The target is a toxin from Alphaproteobacteria.

Target sequence: MRRLDFARAALADLDAIYRHSLTEFGEAQADHYAGMIDAAFQLLAEFPEAGVLVPDRVDGLRRRNVGAHAILYQALTNRVRIVRLLHQRMDPNRHL

Starting minibinder sequence: NLEAANRFFDYAMDRFVDVAPRKKAVKNSKLRKKVQKKIKEAAKLREEFIRLAEEEEEEEDDDDDDHDALYTALYYLFIIIIKIKQLLRENQ

Folding the sequences together gives this model.
């Protein structure tokens, strides 16, 4: 099981997602959704190649969906680095 | 940058303060031990975050990729607070 690391942009994405969920659905639902996302991170730490490679990149970026969002991450030698969390309708190449 | 990370940290710690009093009302000893363990882990993560943030004040203009350790500590502090809240909610 690889170590999880987080880029600054991933934290900013998480903050925005969590605050939106708080405003729209309340704390219990926001906490539950954050827990779903965390479980997806743990899955990627155990199975780093579970996400599909994002086309037209040289950095090995992968994508795995969770809820309404996509986790964009790198499967590195000793770690999984979470790079972004984008809404599923967003083009990853436009927002990376 | 460091300022944005500190605002996220402050939000997480404000929520932590909201849940800490609730552990005293927990009657289930198995649940109480789980909550106490996570609160101890959160305290350690808080100390690690503070240490990392102090180190980065000298390097605020550096590449953000060099600060993965800080953002990772902040994530784990955030998520452990959420897990404490969920444990308390399930039994309160």
């Amino acid at each position: 099981m690889r170590r999880l690391d987080f880029a600054r942009a991933a934290l900013a994405d998480l903050d925005a997602i969590y605050r939106h969920s708080l405003t729209e659905f309340g704390e219990a639902q926001a906490d539950h959704y954050a827990g779903m996302i965390d479980a997806a991170f743990q899955l990627l730490a155990e199975f780093p190649e579970a996400g599909v490679l994002v086309p037209d990149r040289v950095d090995g970026l992968r994508r795995r969906n969770v809820g309404a969002h996509a986790i964009l991450y790198q499967a590195l030698t000793n770690r999984v680095r979470i790079v972004r969390l984008l809404h599923q309708r967003m083009d990853p190449n436009r927002h990376l | 940058n460091l300022e944005a990370a500190n605002r996220f940290f402050d939000y997480a710690m404000d929520r932590f303060v909201d849940v800490a009093p609730r552990k005293k009302a927990v009657k289930n000893s198995k649940l109480r031990k789980k909550v106490q363990k996570k609160i101890k882990e959160a305290a350690k993560l808080r100390e690690e975050f503070i240490r990392l943030a102090e180190e980065e004040e000298e390097e605020e203009d550096d590449d953000d990729d060099d600060h993965d350790a800080l953002y990772t500590a902040l994530y784990y502090l955030f998520i452990i607070i959420i897990k404490i809240k969920q444990l308390l909610r399930e039994n309160q």

Every structure and effect described here comes from computational prediction, not measurement.

Problem: Is predicted binding impaired by D64Q, in a loop of the binder?

Solution: No, it's preserved. The binder's D64 forms a salt bridge with target R8, whereas the neutral glutamine finds no lasting partner. This loop charge appears dispensable, but removing it gains nothing, so the starting design stays.

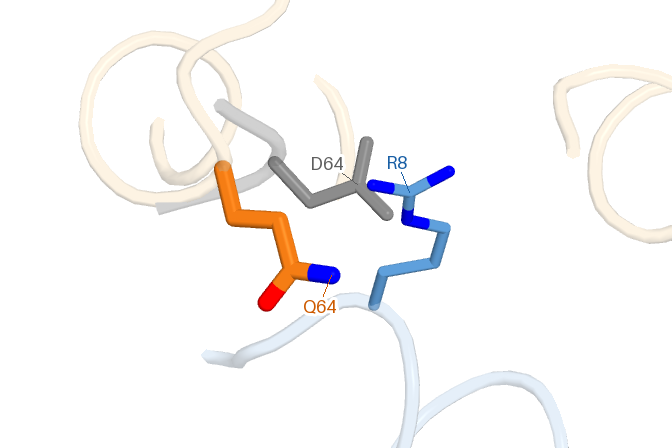
D64Q beside target R8, with the old side chain in gray, the new one in orange and the target residue in blue. Each close-up shows one of several predicted models, with close polar atoms joined by dashes; the description keeps to bonds found in a majority of the models.

Problem: Does R89A, in the binder's third helix, reduce predicted binding to the target?

Solution: No, it holds. The binder's R89 pairs with target E27 and D31 and rests against A28. Alanine gives up all of this at no evident cost, perhaps because binder K85 engages the same acidic residues. The replacement is not kept.

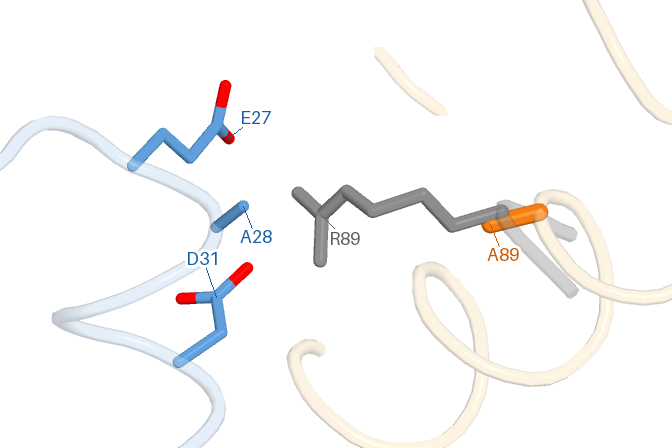
R89A with target E27, A28 and D31.

Problem: Which better describes the R89V variant: a stronger predicted binder than the best design so far, or a weaker one?

Solution: Neither; it is modelled to bind equivalently. Valine also loses the salt bridges to target E27 and D31, and its branched hydrocarbon makes no steady contact in their place. The starting design remains.

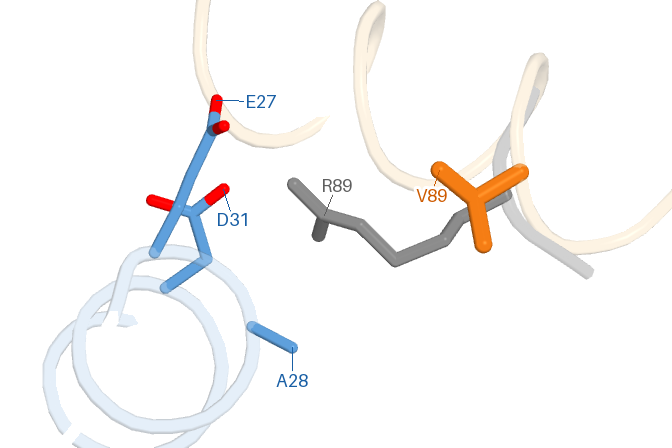
R89V near target E27, A28 and D31.

Problem: Is modelled binding impaired by Y11P/R15H, in the binder's first helix?

Solution: No, it's about the same. Binder Y11 lies against target Y18 and L22, and binder R15 pairs with target E27; neither new residue keeps those contacts. Binder F8 also leaves target D15. New salt bridges may compensate, joining binder R46, E57 and D65 to target D15, R8 and R79, respectively. Neither replacement is carried forward.

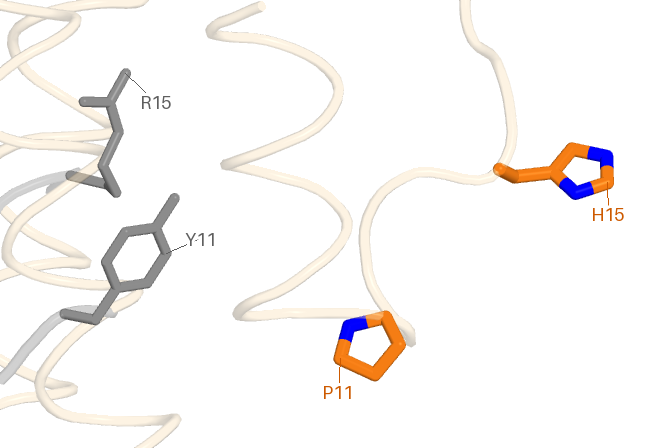
Y11P/R15H, with the old binder laid onto the new pose.

Problem: Does L74M/K83R, in the binder's third helix, reduce computed binding?

Solution: No, it holds steady. Both replacements conserve their chemistry: methionine meets target L11 as leucine does, and arginine takes over lysine's salt bridge to target D38. Binder Y75 gains packing against that aspartate, without clear benefit. The starting design stays.

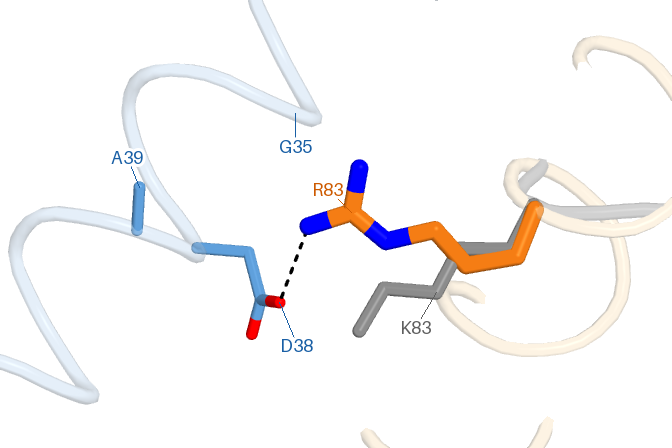
K83R with target G35, D38 and A39.

Problem: Is the R89H variant expected to be a stronger binder than the best design so far, or a weaker one?

Solution: Neither; the prediction is equivalent. Histidine, shorter and mostly uncharged, keeps none of arginine's contacts with target E27, A28 and D31, while binder Y71 picks up target F6. The arginine again looks optional, and the design is left unchanged.

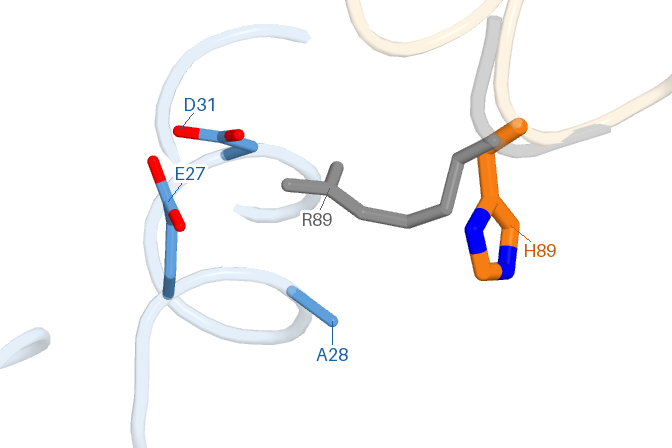
R89H alongside target E27, A28 and D31.

Problem: Is predicted binding impaired by D64Q/D65I, in the binder's loop?

Solution: Not at all; it's enhanced. The binder's D64 and D65 give up salt bridges to target R8 and R81, and neither new side chain settles on the target, so the contacts don't explain the gain. Since D64Q alone makes no clear difference, D65I seems to matter, by itself or in combination. This variant becomes the best design so far.

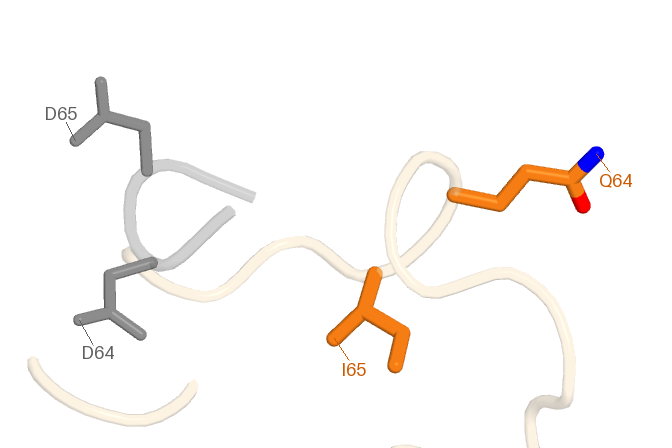
D64Q/D65I, with the earlier binder superimposed on the new pose.

Problem: Does Y75R/Y76F, in the binder's third helix, reduce modelled binding?

Solution: Yes, severely. Binder Y75 sits against target F6, L11, L14 and F41 and hydrogen-bonds to D38, while binder Y76 only grazes target L4. After the replacements, the binder cannot be placed reliably on the target. Putting a charge on that hydrophobic patch is the likely cause, though Y75R is not tested alone. Both are discarded.

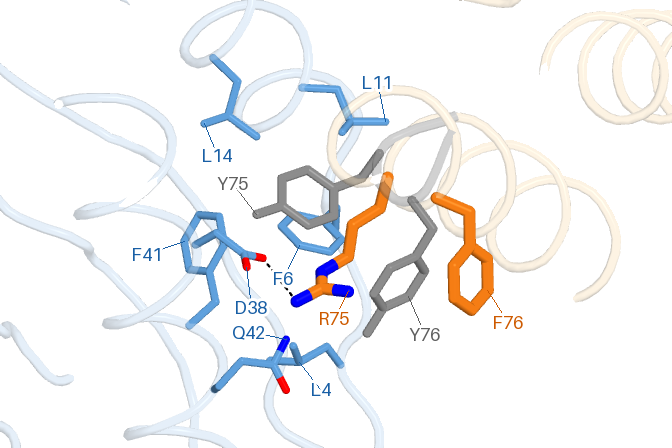
Y75R/Y76F with target L4, F6, L11, L14, D38, F41 and Q42.

Problem: Which better describes the N1D/R89I variant: stronger or weaker in predicted binding than the best design so far?

Solution: Weaker. N1, at the binder's tip, leans on target R8, which the aspartate hardly reaches. Isoleucine loses arginine's contacts with target A28 and D31, including the salt bridge, and binder I82 parts from target Y18. Earlier tolerance at position 89 casts suspicion on N1D, but those variants have different side chains and the original loop, so the cause stays open. Neither replacement is kept.

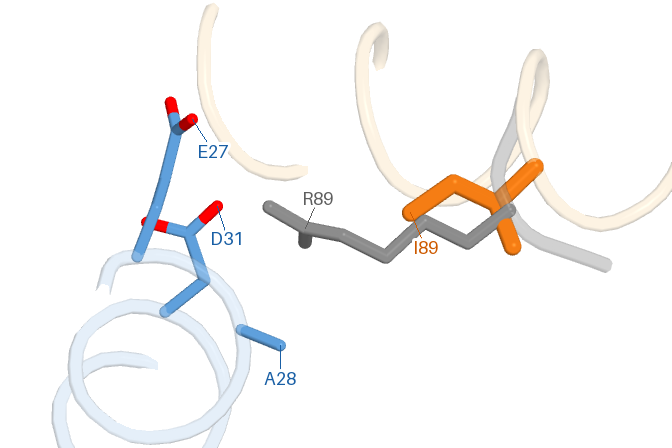
R89I with target E27, A28 and D31.

Problem: Is computed binding impaired by A4F, in the binder's first helix?

Solution: No, it improves. Alanine scarcely meets target R8, whereas the phenylalanine ring spreads across R8, L11 and A12. Covering this surface apparently outweighs the contacts that binder F8, Y11 and L74 lose with target L14, Y18 and L11, respectively. A4F joins D64Q/D65I in the best design so far.

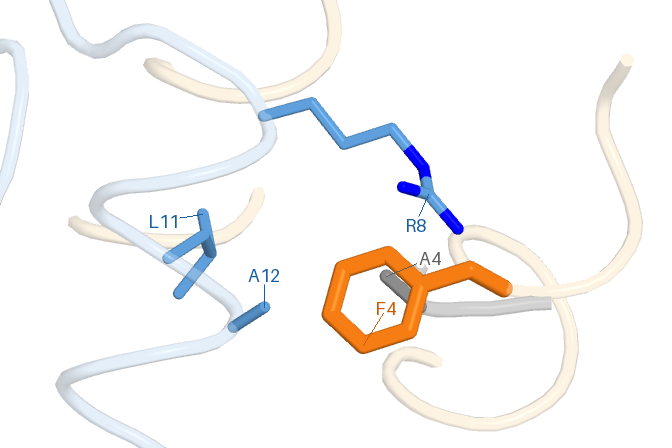
A4F with target R8, L11 and A12.

Problem: Does F8V/Y71L, in the binder's first and third helices, reduce predicted binding?

Solution: Yes, by a wide margin. Binder F8 covers target L11 and D15, but valine only brushes D15. Binder Y71 covers target A7, R8 and L11, and leucine loses A7. Binder T72 also loses its packing with target D5 and its hydrogen bond to the F6 backbone. The smaller side chains probably fill this region poorly, although their effects cannot be separated. The variant is dropped.

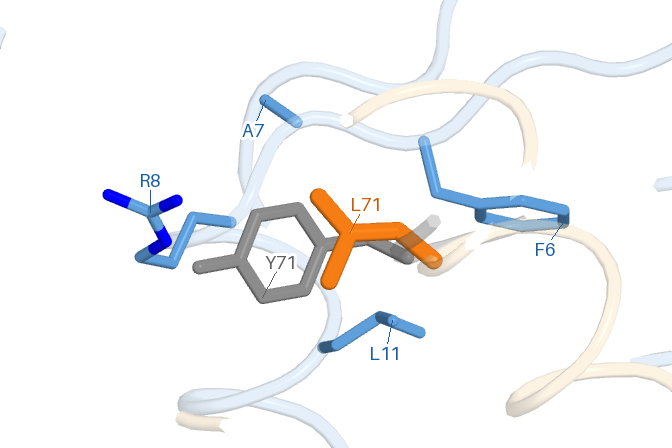
Y71L with target F6, A7, R8 and L11.

Problem: Is the Y71T/Y76L variant modelled as a stronger binder than the best design so far, or a weaker one?

Solution: A much weaker one. Threonine touches target F6 and L11 but abandons A7 and R8, and leucine loses Y76's faint contact with target L4. New hydrogen bonds from binder Y11 and H67 to target Y18 and R8 don't make up the difference. Losing the ring at 71 is a plausible cause shared with the previous variant, though Y76L may contribute. Both tyrosines stay.

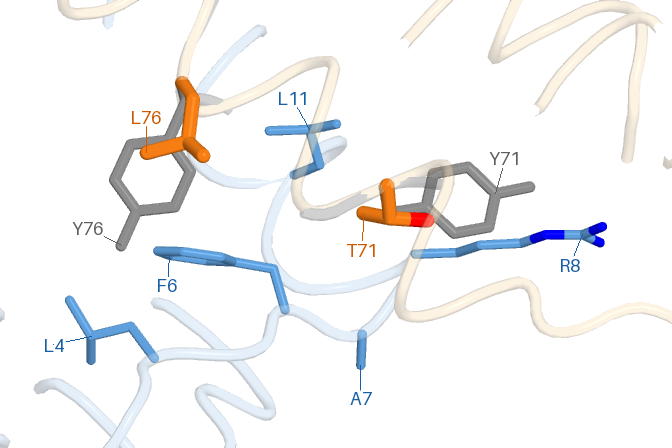
Y71T/Y76L with target L4, F6, A7, R8 and L11.

Problem: Is expected binding impaired by Y71H on its own?

Solution: Yes, it's impaired. Histidine keeps contact with target A7, R8 and L11, adds F6, and even hydrogen-bonds to the target backbone, while binder F8 slips off target L11. Extra hydrogen bonds need not help, since polar groups must shed water to form them. Tyrosine's larger, less polar ring seems to suit this site better, and it is retained.

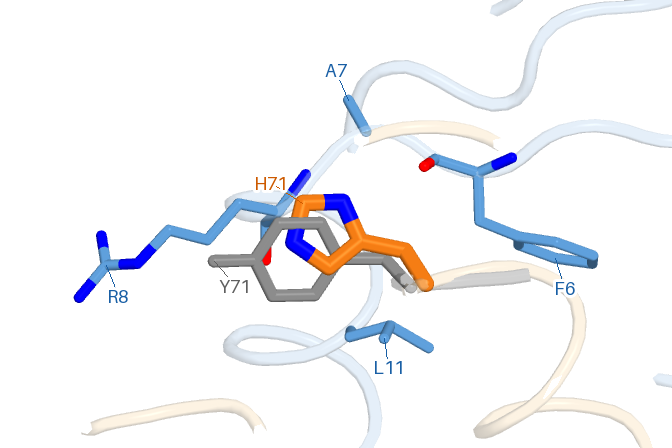
Y71H among target F6, A7, R8 and L11.

Problem: Does Q86I, in the binder's third helix, reduce predicted binding to the target?

Solution: No, it increases it. Glutamine only skims target D31 and H32, whereas isoleucine settles against D31, and binder I79 gains contact with target A34. Even an acidic residue offers carbon atoms to rest on, so a closer fit of the helix may explain the gain. Q86I is added to the best design so far.

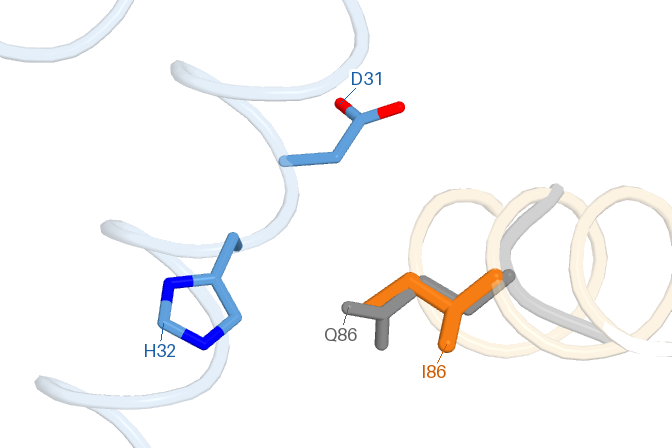
Q86I with target D31 and H32.

Problem: Which better describes the F78K variant, altered in the third helix: a stronger predicted binder than the best design so far, or a weaker one?

Solution: A far weaker one. Binder F78 nestles among target L14, Y18 and A34. Lysine trades these for a salt bridge with target D15, and binder F4 and F8 both lose target L11. An ion pair appears to be a poor substitute for a ring on this hydrophobic surface. Phenylalanine stays.

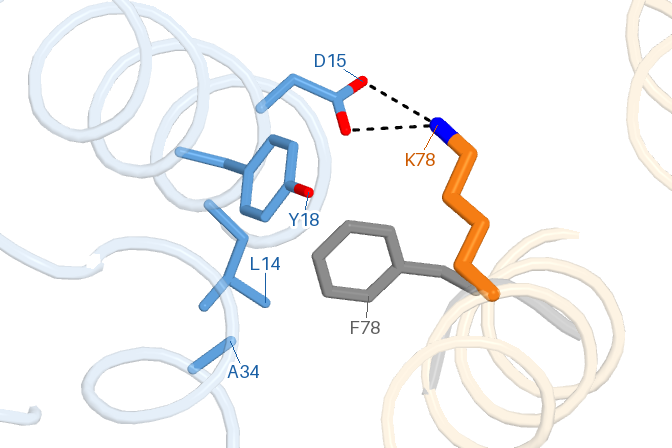
F78K with target L14, D15, Y18 and A34.

Problem: Is modelled binding impaired by A53K/K85R, in the binder's second and third helices?

Solution: No, it's preserved. Binder position 53 has no stable target contact either way. At 85, arginine keeps the salt bridges to target E27 and D31 but loses the hydrogen bond to Y18, while packing elsewhere shifts in both directions. Keeping the positive charge may be enough here. Neither replacement is adopted.

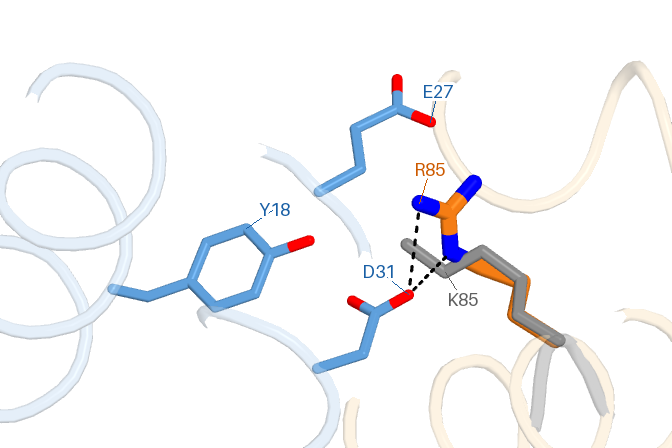
K85R with target Y18, E27 and D31.

Problem: Does L77M/I82V, in the binder's third helix, reduce computed binding?

Solution: Yes, sharply. Binder I82 spans target Y18, D31 and A34, and the shorter valine misses Y18, although binder Y11 gains contact with it. Position 77 stays off the target, but methionine could alter the binder's own packing. Either replacement could be responsible, and the small change in contacts hardly explains so large a drop. Both are rejected.

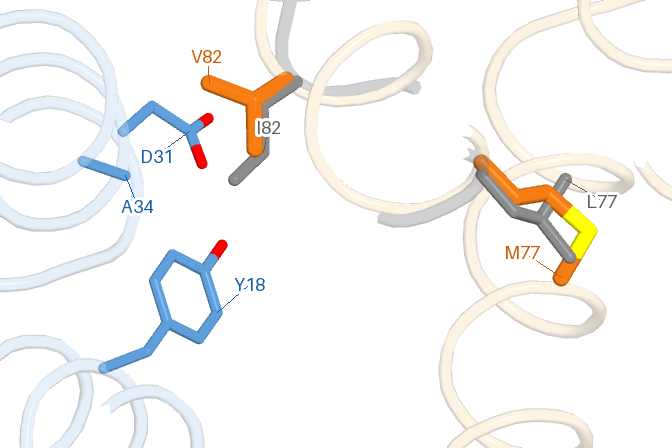
L77M/I82V with target Y18, D31 and A34.

The best design overall carries A4F/D64Q/D65I/Q86I. It is predicted to bind far better than the starting design, with a confidently modelled interface.

Final sequence: NLEFANRFFDYAMDRFVDVAPRKKAVKNSKLRKKVQKKIKEAAKLREEFIRLAEEEEEEEDDDQIDHDALYTALYYLFIIIIKIKILLRENQ

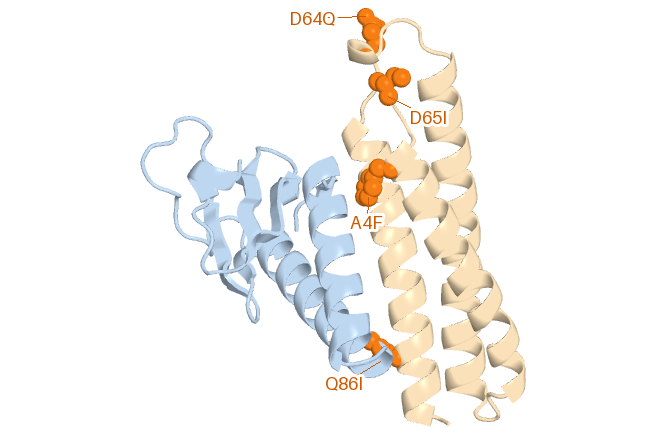
The final complex, with the target in pale blue, the binder in pale orange and the side chains that differ from the start as orange spheres.

What does this target want from a binder? The predictions favor a helix that lays large hydrophobic side chains along it: binder Y71 on target A7, R8 and L11; binder Y75 on target F6, L14 and F41, with a hydrogen bond to D38; and binder F78 and I82 around target Y18 and A34. They reward extending this surface at both ends, with binder F4 joining F8 over target L11, and binder I86 against target D31.

Polar contacts border that surface. Binder D68 pairs with target R79 and R81, and binder T72 hydrogen-bonds to the target's F6 backbone, though neither is tested by replacement. Lysine or arginine appears to serve at binder 83, facing target D38, and at binder 85, facing target E27 and D31. The salt bridges from binder positions 64, 65 and 89 look dispensable.

The predictions argue against lysine at binder 78 and histidine at 71. Less certainly, because the replacements come in pairs, they also argue against a charge at 75 and smaller aliphatic side chains at 8, 71 and 82. Above all, they favor keeping the aromatic packing over trading it for a salt bridge or extra hydrogen bonds.